Shaping a minibinder against a Chitinophaga ATP/GTP-binding protein

The starting design was a 63-residue minibinder with one short strand and three helices. It was modelled with its strand alongside a strand of the target and its second helix across the neighbouring surface. The target was an ATP/GTP-binding protein from an unclassified Chitinophaga, possibly just one domain of it. Every structure here, and every gain, loss or tie, was computed rather than measured.

Target sequence: MGSALFKGLFYTTAPSGIAVVDVEKAAVIKQILIDSIGRLNDVAVDSRGVVYVSDTRTGKVYRVENEKAILYLENMSGANGLLTVNDDLYVITTNTLYKVNANKKVTKVADGFENGLDGIVMVSPNEFIVSNYTGILYYVKADGSKEVLLDTRADRLMANDISYDSKTKTLYVPVFNRNRIIAYQVK

Starting binder sequence: MEITIDFSNPEDIRAFIEKLRQRPGSLEELAKLASVLRGAANDPDTAARLRAELERVLKERSR

The predicted pose of the binder on its target:
Amino acid sequence: MGSALFKGLFYTTAPSGIAVVDVEKAAVIKQILIDSIGRLNDVAVDSRGVVYVSDTRTGKVYRVENEKAILYLENMSGANGLLTVNDDLYVITTNTLYKVNANKKVTKVADGFENGLDGIVMVSPNEFIVSNYTGILYYVKADGSKEVLLDTRADRLMANDISYDSKTKTLYVPVFNRNRIIAYQVK
Amino acid sequence: MEITIDFSNPEDIRAFIEKLRQRPGSLEELAKLASVLRGAANDPDTAARLRAELERVLKERSR
Repeated sequence: MGSALFKGLFYTTAPSGIAVVDVEKAAVIKQILIDSIGRLNDVAVDSRGVVYVSDTRTGKVYRVENEKAILYLENMSGANGLLTVNDDLYVITTNTLYKVNANKKVTKVADGFENGLDGIVMVSPNEFIVSNYTGILYYVKADGSKEVLLDTRADRLMANDISYDSKTKTLYVPVFNRNRIIAYQVK
Repeated sequence: MEITIDFSNPEDIRAFIEKLRQRPGSLEELAKLASVLRGAANDPDTAARLRAELERVLKERSR
């Protein structure tokens, strides 16, 4: 289940939509309802405070406008990880990474991944690490080409959602059912 | 280079939280990390400890 922080407000998925949590009060102050939820997955917020949420089952992405969730994208099969960069939105689907610009133009950044994409982080301008929940990490280069950084499928070490600390260049990768994470230094 | 942080080990948790205090990323990156950690912990007491420590760091940094 995804979340994002903007100016003291923590946006997270909830059964009926998006819960807005005031960090100082440690309290839910609002819920943004979404009709016909399949499986809400990730939440991203951009520098203007625009909130996006993905629904993996329906392939839809919603954008919050005037405190209401408005259908923004559809046909994003298996929509999962979201990442905002300036006014652009990156959308992870089952096996493809898309970029959606401020004018809602959708372009394919990279494809040909194994099914099961989950998380995305940006580690350099237009370069990303993308996780597959079965235990694969990919590096995606600026030209859309990709390489496998890590494949733990033989050990059944799943790599769910991931996070990145850009100041220390540290990638955090949870290890499912092992009650631990691994921190990798990204060069 | 990789470092494993074992959430069943209190010293690992303490060292991890201290590292976050010394070299904080953006508040947005810290909040995303908190979400990832909550999803990774498989035991309620560990998840509660991590949440409390991370919320403290977030609150300290949001002033």

Backbone hydrogen bonds joined binder M1, I3, I5 and F7 to target Q185, A183, I181 and N179, respectively. On the second helix, binder A31 rested against target L5 and F10, K32 formed a salt bridge with target D42, and L33, V36, L37 and A40 covered a largely hydrophobic patch including target Y172, P174 and I181. Each trial substituted binder residues in the baseline, the best design up to that point, which was replaced only when a variant outranked it.

Trial 1 made the substitutions A31->G + N42->H, and predicted affinity fell. Binder A31 had packed against target L5 and F10, and the loop residue N42 against target N179, but the variant could not be placed with confidence. Glycine removes a methyl group and loosens a helix, a plausible cost, although the two changes were not separated.

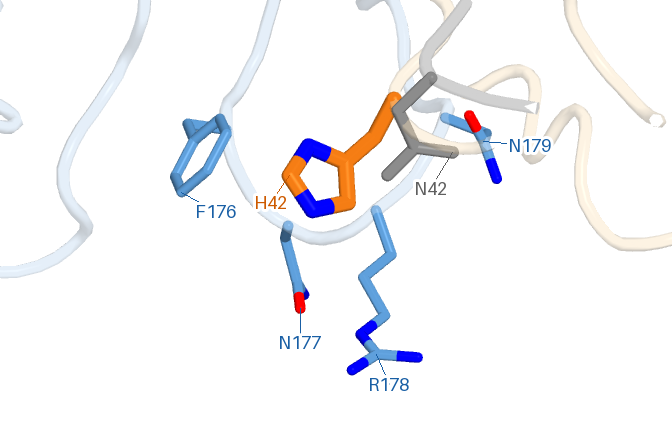
N42->H near target F176 to N179, with the old side chain gray, the new one orange and target residues blue. The close-ups each come from a single predicted structure, whose polar contacts are dashed; the description keeps to bonds found in a majority of the models.

In trial 2, E2->P + F7->L was predicted to strengthen binding and became the baseline. Proline kept the contact with target Y184 but gave up I182, and the backbone bond from binder M1 to target Q185 disappeared. Leucine, just past the strand, retained the backbone bond to target N179 and the packing on N179 and I181, while leaving R180. Lost contacts hardly explain a gain, but an aromatic ring was apparently unnecessary at position 7.

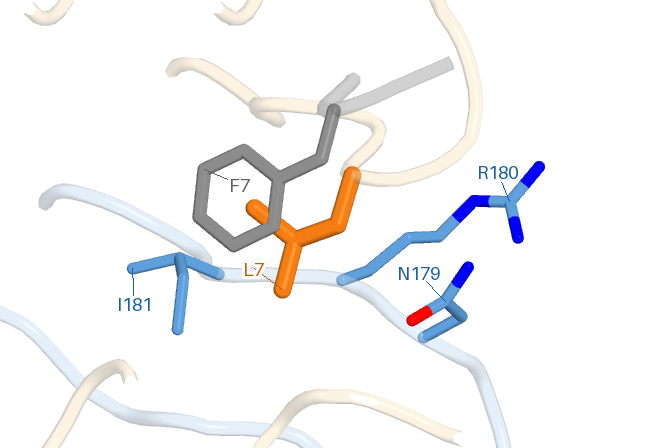
F7->L beside target N179, R180 and I181.

Trial 3 combined P2->A + E29->K + A41->P, and predicted affinity fell sharply. No reliable pose emerged. Lysine might seem a natural partner for target D165, yet binder E29, despite its like charge, had hydrogen-bonded to both the side chain and backbone of target S166. Losing those bonds may have mattered, as might losing the proline against target Y184 or constraining the loop at position 41.

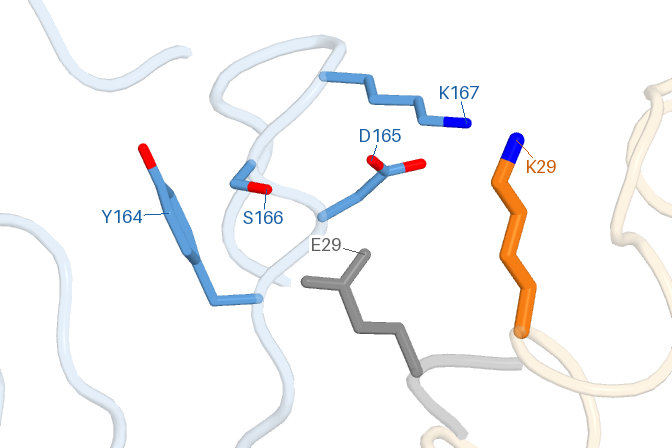
E29->K near target D165 and S166.

With R23->E + N42->H + L58->I in trial 4, predicted affinity rose, and all three were carried forward. Binder position 23 gave up its salt bridge to target D165. H42 reproduced the asparagine's contacts with target N179, while I58, in the third helix, packed against target L5 where leucine had only grazed it. Better hydrophobic packing may have contributed. Since histidine was tolerated here, glycine became the likelier liability in trial 1.

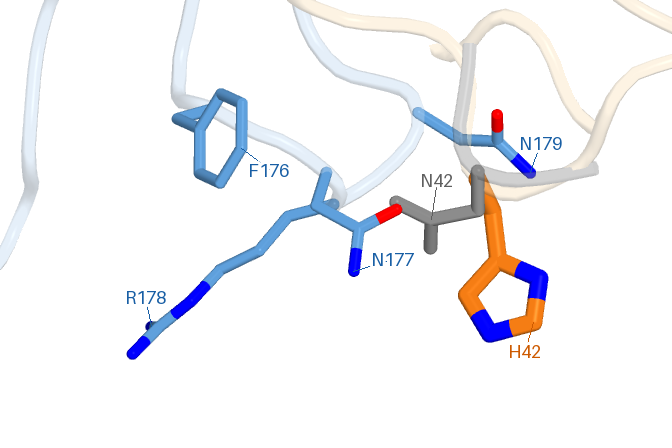
N42->H alongside target F176, N177, R178 and N179.

The pair K32->W + L33->M, in trial 5, was predicted to weaken binding greatly. In the baseline, binder K32 formed salt bridges with target D42 and D161, and L33 lay against target Y172. The variant had no dependable pose. A bulky, neutral tryptophan cannot pair with those acids, which probably hurt, though methionine may have shared the blame.

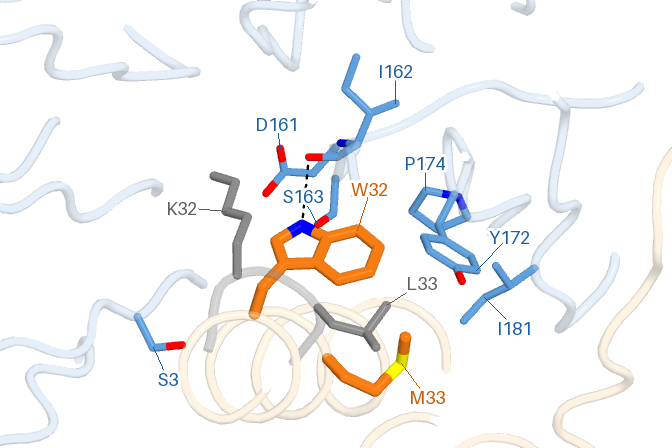
K32->W + L33->M among target S3, D161, S163, Y172 and P174.

Trial 6 introduced K32->M + I58->H. Predicted affinity fell steeply, and the binder's placement was uncertain. Methionine resembles lysine in length and flexibility but lacks its charge, suggesting that shape alone was insufficient at binder position 32. However, histidine also put a polar ring where isoleucine had met target L5.

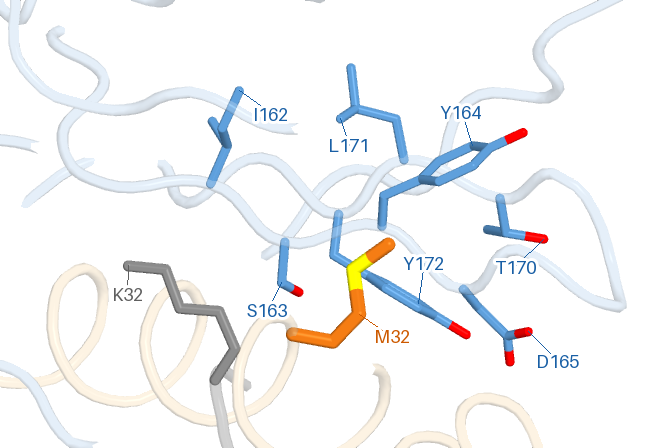
K32->M, with the variant laid onto the earlier design's pose, near target S163, D165 and Y172.

For T4->I + L27->P, in trial 7, predicted affinity rose, giving a new baseline. Binder I4 packed against target R180 as threonine had. P27, near the start of the second helix, withdrew to a faint contact with target L5, and binder L7 lost its packing on target I181. The contacts do not account for the improvement. Isoleucine suits strands and proline can suit a helix's first turn, so the benefit may have lain in the binder's own fold.

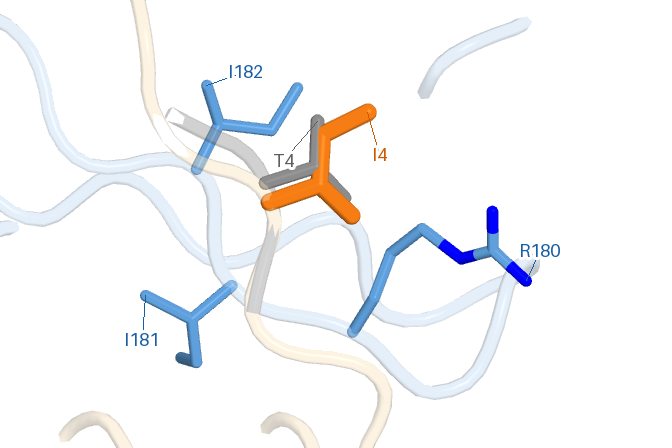
T4->I next to target R180, I181 and I182.

Trial 8 tested I5->K + L37->N, which was predicted to weaken binding severely. Both original binder residues, one on the strand and one on the second helix, had packed against target I181. The variant yielded no trustworthy pose. Charged and polar groups are costly to bury against a hydrocarbon side chain, so either substitution could have disrupted this junction.

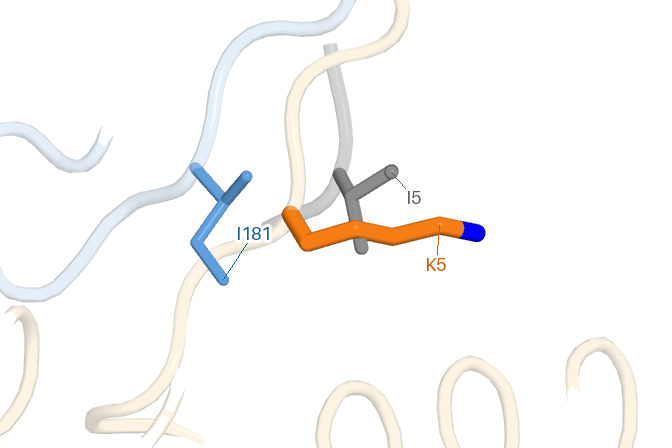
I5->K beside target I181.

Predicted affinity fell with I5->L + G25->M in trial 9. Binder L5 preserved both the backbone bond and the packing with target I181. M25 reached from its loop to target D165 and Y172, while binder E23 came close to the like-charged D165 and E29 lost packing on target S166. Charge repulsion or leucine's lower strand preference may have outweighed the added contacts.

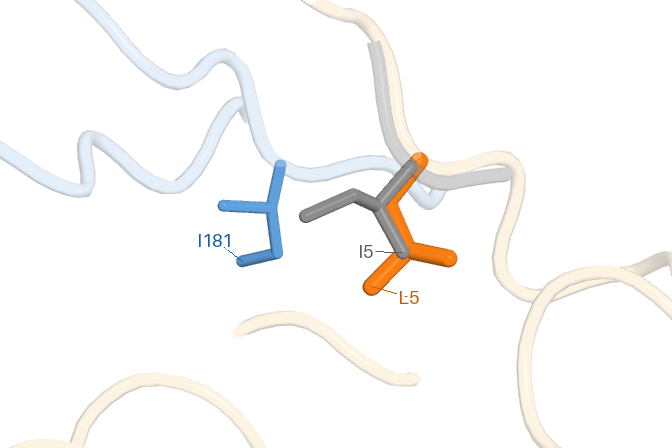
I5->L against target I181.

Trial 10 paired I5->K + R38->M, and predicted affinity fell a long way. The binder could not be positioned reliably. Lysine again replaced a hydrophobic partner of target I181, while methionine could not supply the hydrogen bond from binder R38 to target T12. Two large losses sharing K5 cast suspicion on it, although it was never tested alone.

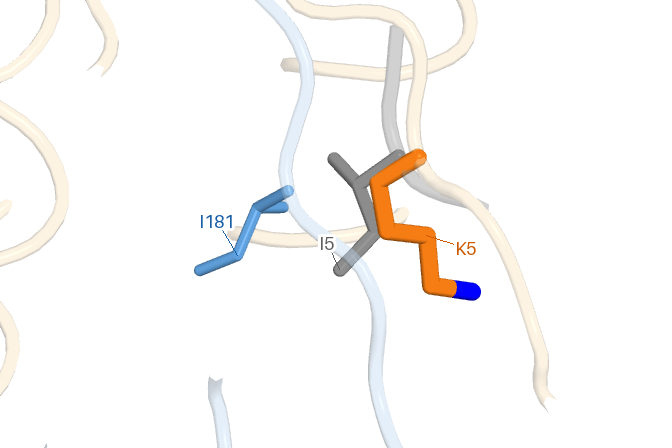
I5->K and target I181.

In trial 11, E29->D + A31->W + I58->L was predicted to weaken binding substantially. The shorter binder D29 kept the bond to the backbone of target S166 but lost the one to its side chain. W31 reached target V23 as well as L5 and F10, but lost alanine's backbone bond to target S3, and L58 had no lasting target contact. Binder K32 also lost its bonds to the backbone of target S3 and V43, though it gained a salt bridge to D161. The large ring may have shifted the helix.

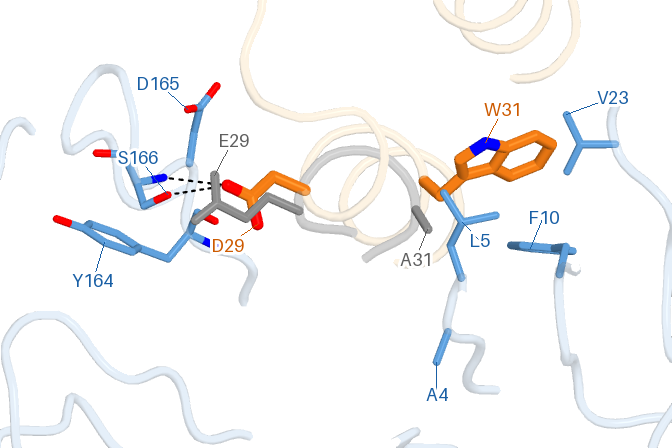
E29->D + A31->W with target L5, F10, V23, D165 and S166.

Trial 12 brought together L7->E + E29->R + A41->Q, and predicted affinity fell heavily. No convincing pose remained. Glutamate put a charge where binder L7 had packed on target N179 and R180, and arginine replaced the partner of target S166. Binder A41 had scarcely met the target, making the other two changes more obvious suspects.

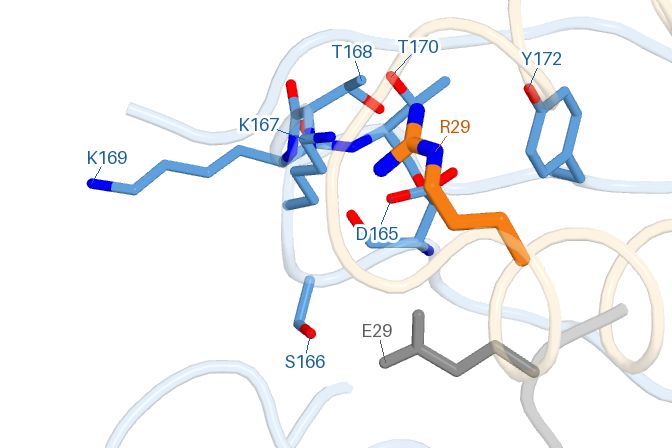
E29->R, with the variant laid onto the earlier design's pose, near target D165, S166 and K167.

The set I3->T + G39->N + E55->I + K59->R, in trial 13, was predicted to strengthen binding and was kept. Binder T3 maintained the backbone bond to target A183. Where glycine had made little contact, N39 packed on target P174 and hydrogen-bonded to the backbone of target M1 and N177. In the third helix, I55 offered target V23 a hydrophobic partner in place of an acid, and R59 added packing on V23 and a bond to the backbone of target E24. Together these gains may have offset the lost salt bridge between binder D6 and target R180.

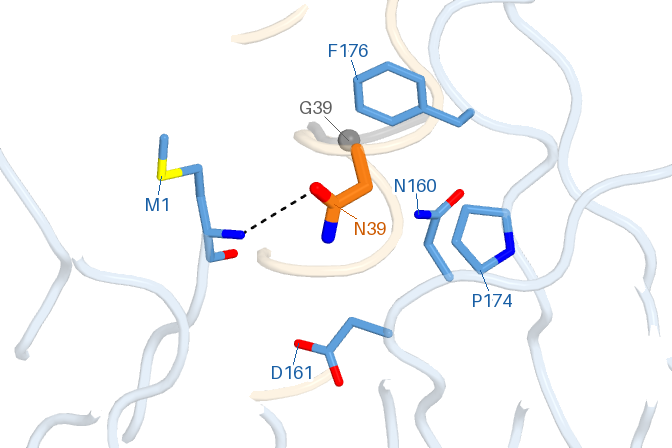
G39->N near target M1, N160, P174 and F176.

Trial 14, S8->N + V36->I, left predicted affinity about the same, so the baseline stayed. Binder N8 gained a hydrogen bond and packing with target N179. The larger I36 picked up target D161 but lost Y172 and I181, and binder K32 traded its bonds to the target backbone for a salt bridge with D161. Gains and losses may have cancelled.

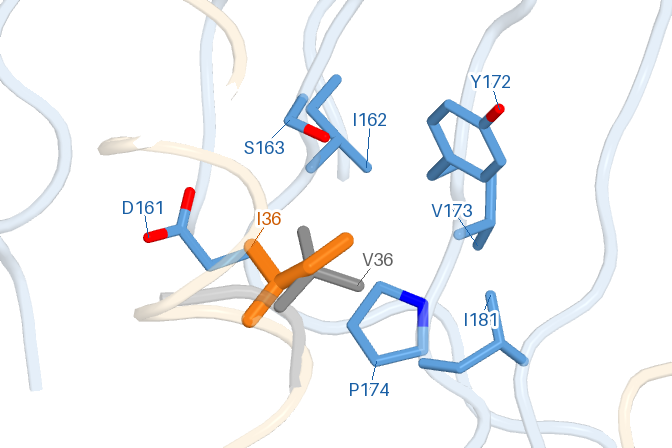
V36->I among target D161, I162, Y172, P174 and I181.

Predicted affinity rose with S8->D + L37->V in trial 15, and this variant became the baseline. Binder D8 hydrogen-bonded to target N179, which serine had only brushed, while the smaller V37 drew back from target I181. Binder D6 regained its salt bridge to target R180, and H42 its bond to the backbone of target F176, although N39 and A40 lost backbone bonds to the target. Since N8 had also bonded to N179 without a net gain, that bond alone may not explain the result.

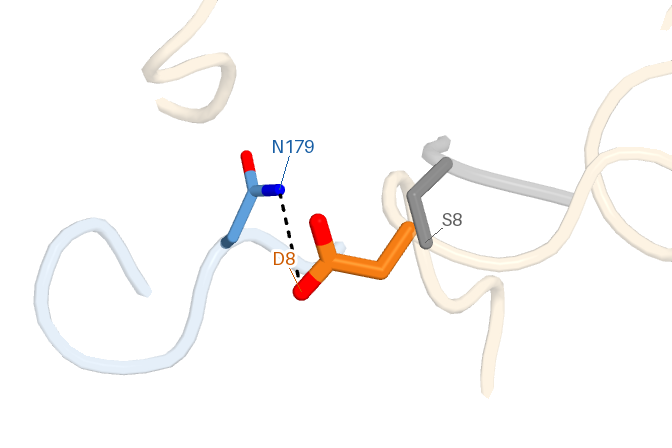
S8->D next to target N179.

Trial 16 applied E29->R + R59->H and was predicted to weaken binding. Binder R29 formed a salt bridge with target D165 but lost the hydrogen bonds to S166. H59 still packed on target V23 and E24. Every variant replacing E29 had so far fared worse, always alongside other changes, suggesting that its bonds to S166 were worth more than charge complementarity.

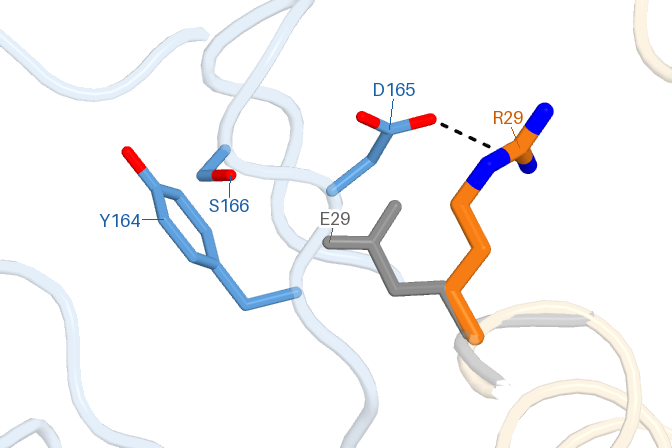
E29->R beside target Y164, D165 and S166.

With P2->F + F16->W + K32->D + R63->Y in trial 17, predicted affinity fell. Binder F2 added packing on target I182, and W16, in the first helix, added target I181. However, D32 lost the salt bridge to target D42 and the bonds to the backbone of S3 and V43, while Y63 merely packed on target E24, with which arginine had formed a salt bridge. Extra aromatic contact apparently did not compensate.

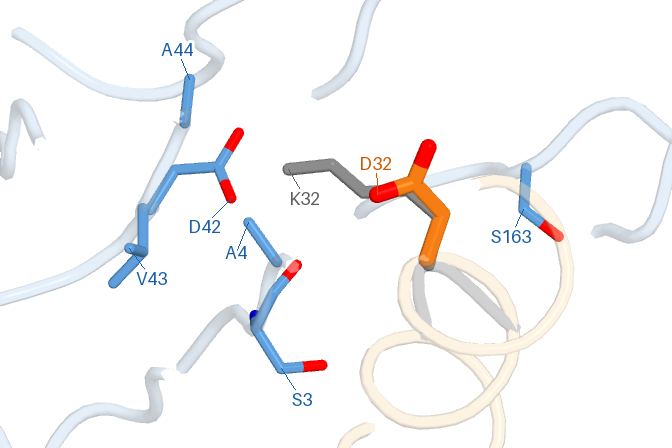
K32->D near target S3, D42, V43 and S163.

Trial 18 made F16->S + A41->R + H42->Q + R51->M, and predicted affinity fell markedly. Binder S16 no longer held target Y172, and Q42 lost histidine's hydrogen bonds and packing with target F176 and N179. R41 only skimmed target N179, while M51 gained packing on target F10. Removing the phenylalanine may also have weakened the binder's core.

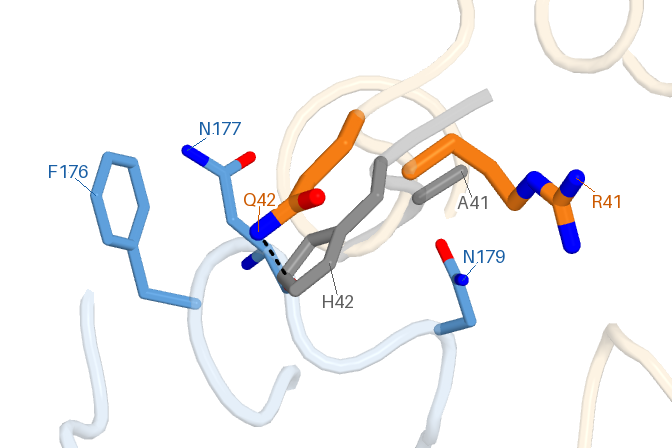
H42->Q + A41->R near target F176, N177 and N179.

The best design overall came from trial 15 and accumulated the substitutions of trials 2, 4, 7, 13 and 15. It was predicted to bind far more strongly than the start, with a confidently modelled interface.

Final binder sequence: MPTIIDLDNPEDIRAFIEKLRQEPGSPEELAKLASVVRNAAHDPDTAARLRAELIRVIRERSR

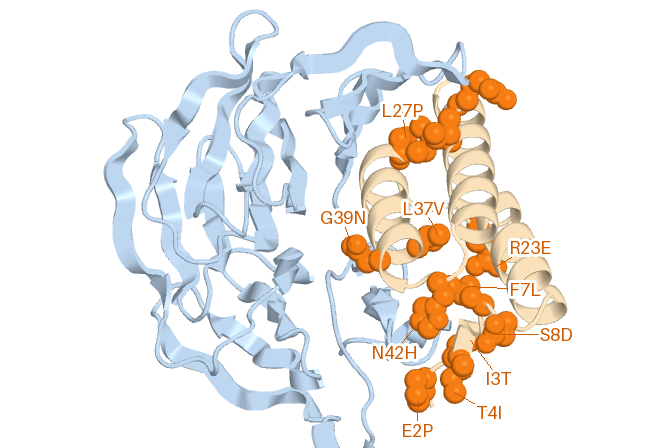
The whole final complex, with the target pale blue, the binder pale orange and side chains that differ from the start as orange spheres.

Because substitutions came in groups, the preferences at individual positions remain inferences. The predictions favor a binder whose backbone pairs with target N179, I181 and A183, with isoleucine at binder position 5 against I181. They favor hydrophobic cover for target Y172 and P174 from binder F16, L33, V36 and A40, a small alanine at 31 against target L5 and F10, and isoleucines at 55 and 58 by target V23 and L5.

Among polar contacts, they favor binder K32 for target D42 and the nearby backbone, E29 for target S166, R38 for target T12 and T13, N39 for the backbone of target M1, D8 and H42 around target N179, and R63 for target E24. They argue against burying charge beside target I181, placing glycine or tryptophan at binder position 31, shrinking F16, removing the positive charge at 32, or giving up E29's hydrogen bonds for a salt bridge with target D165.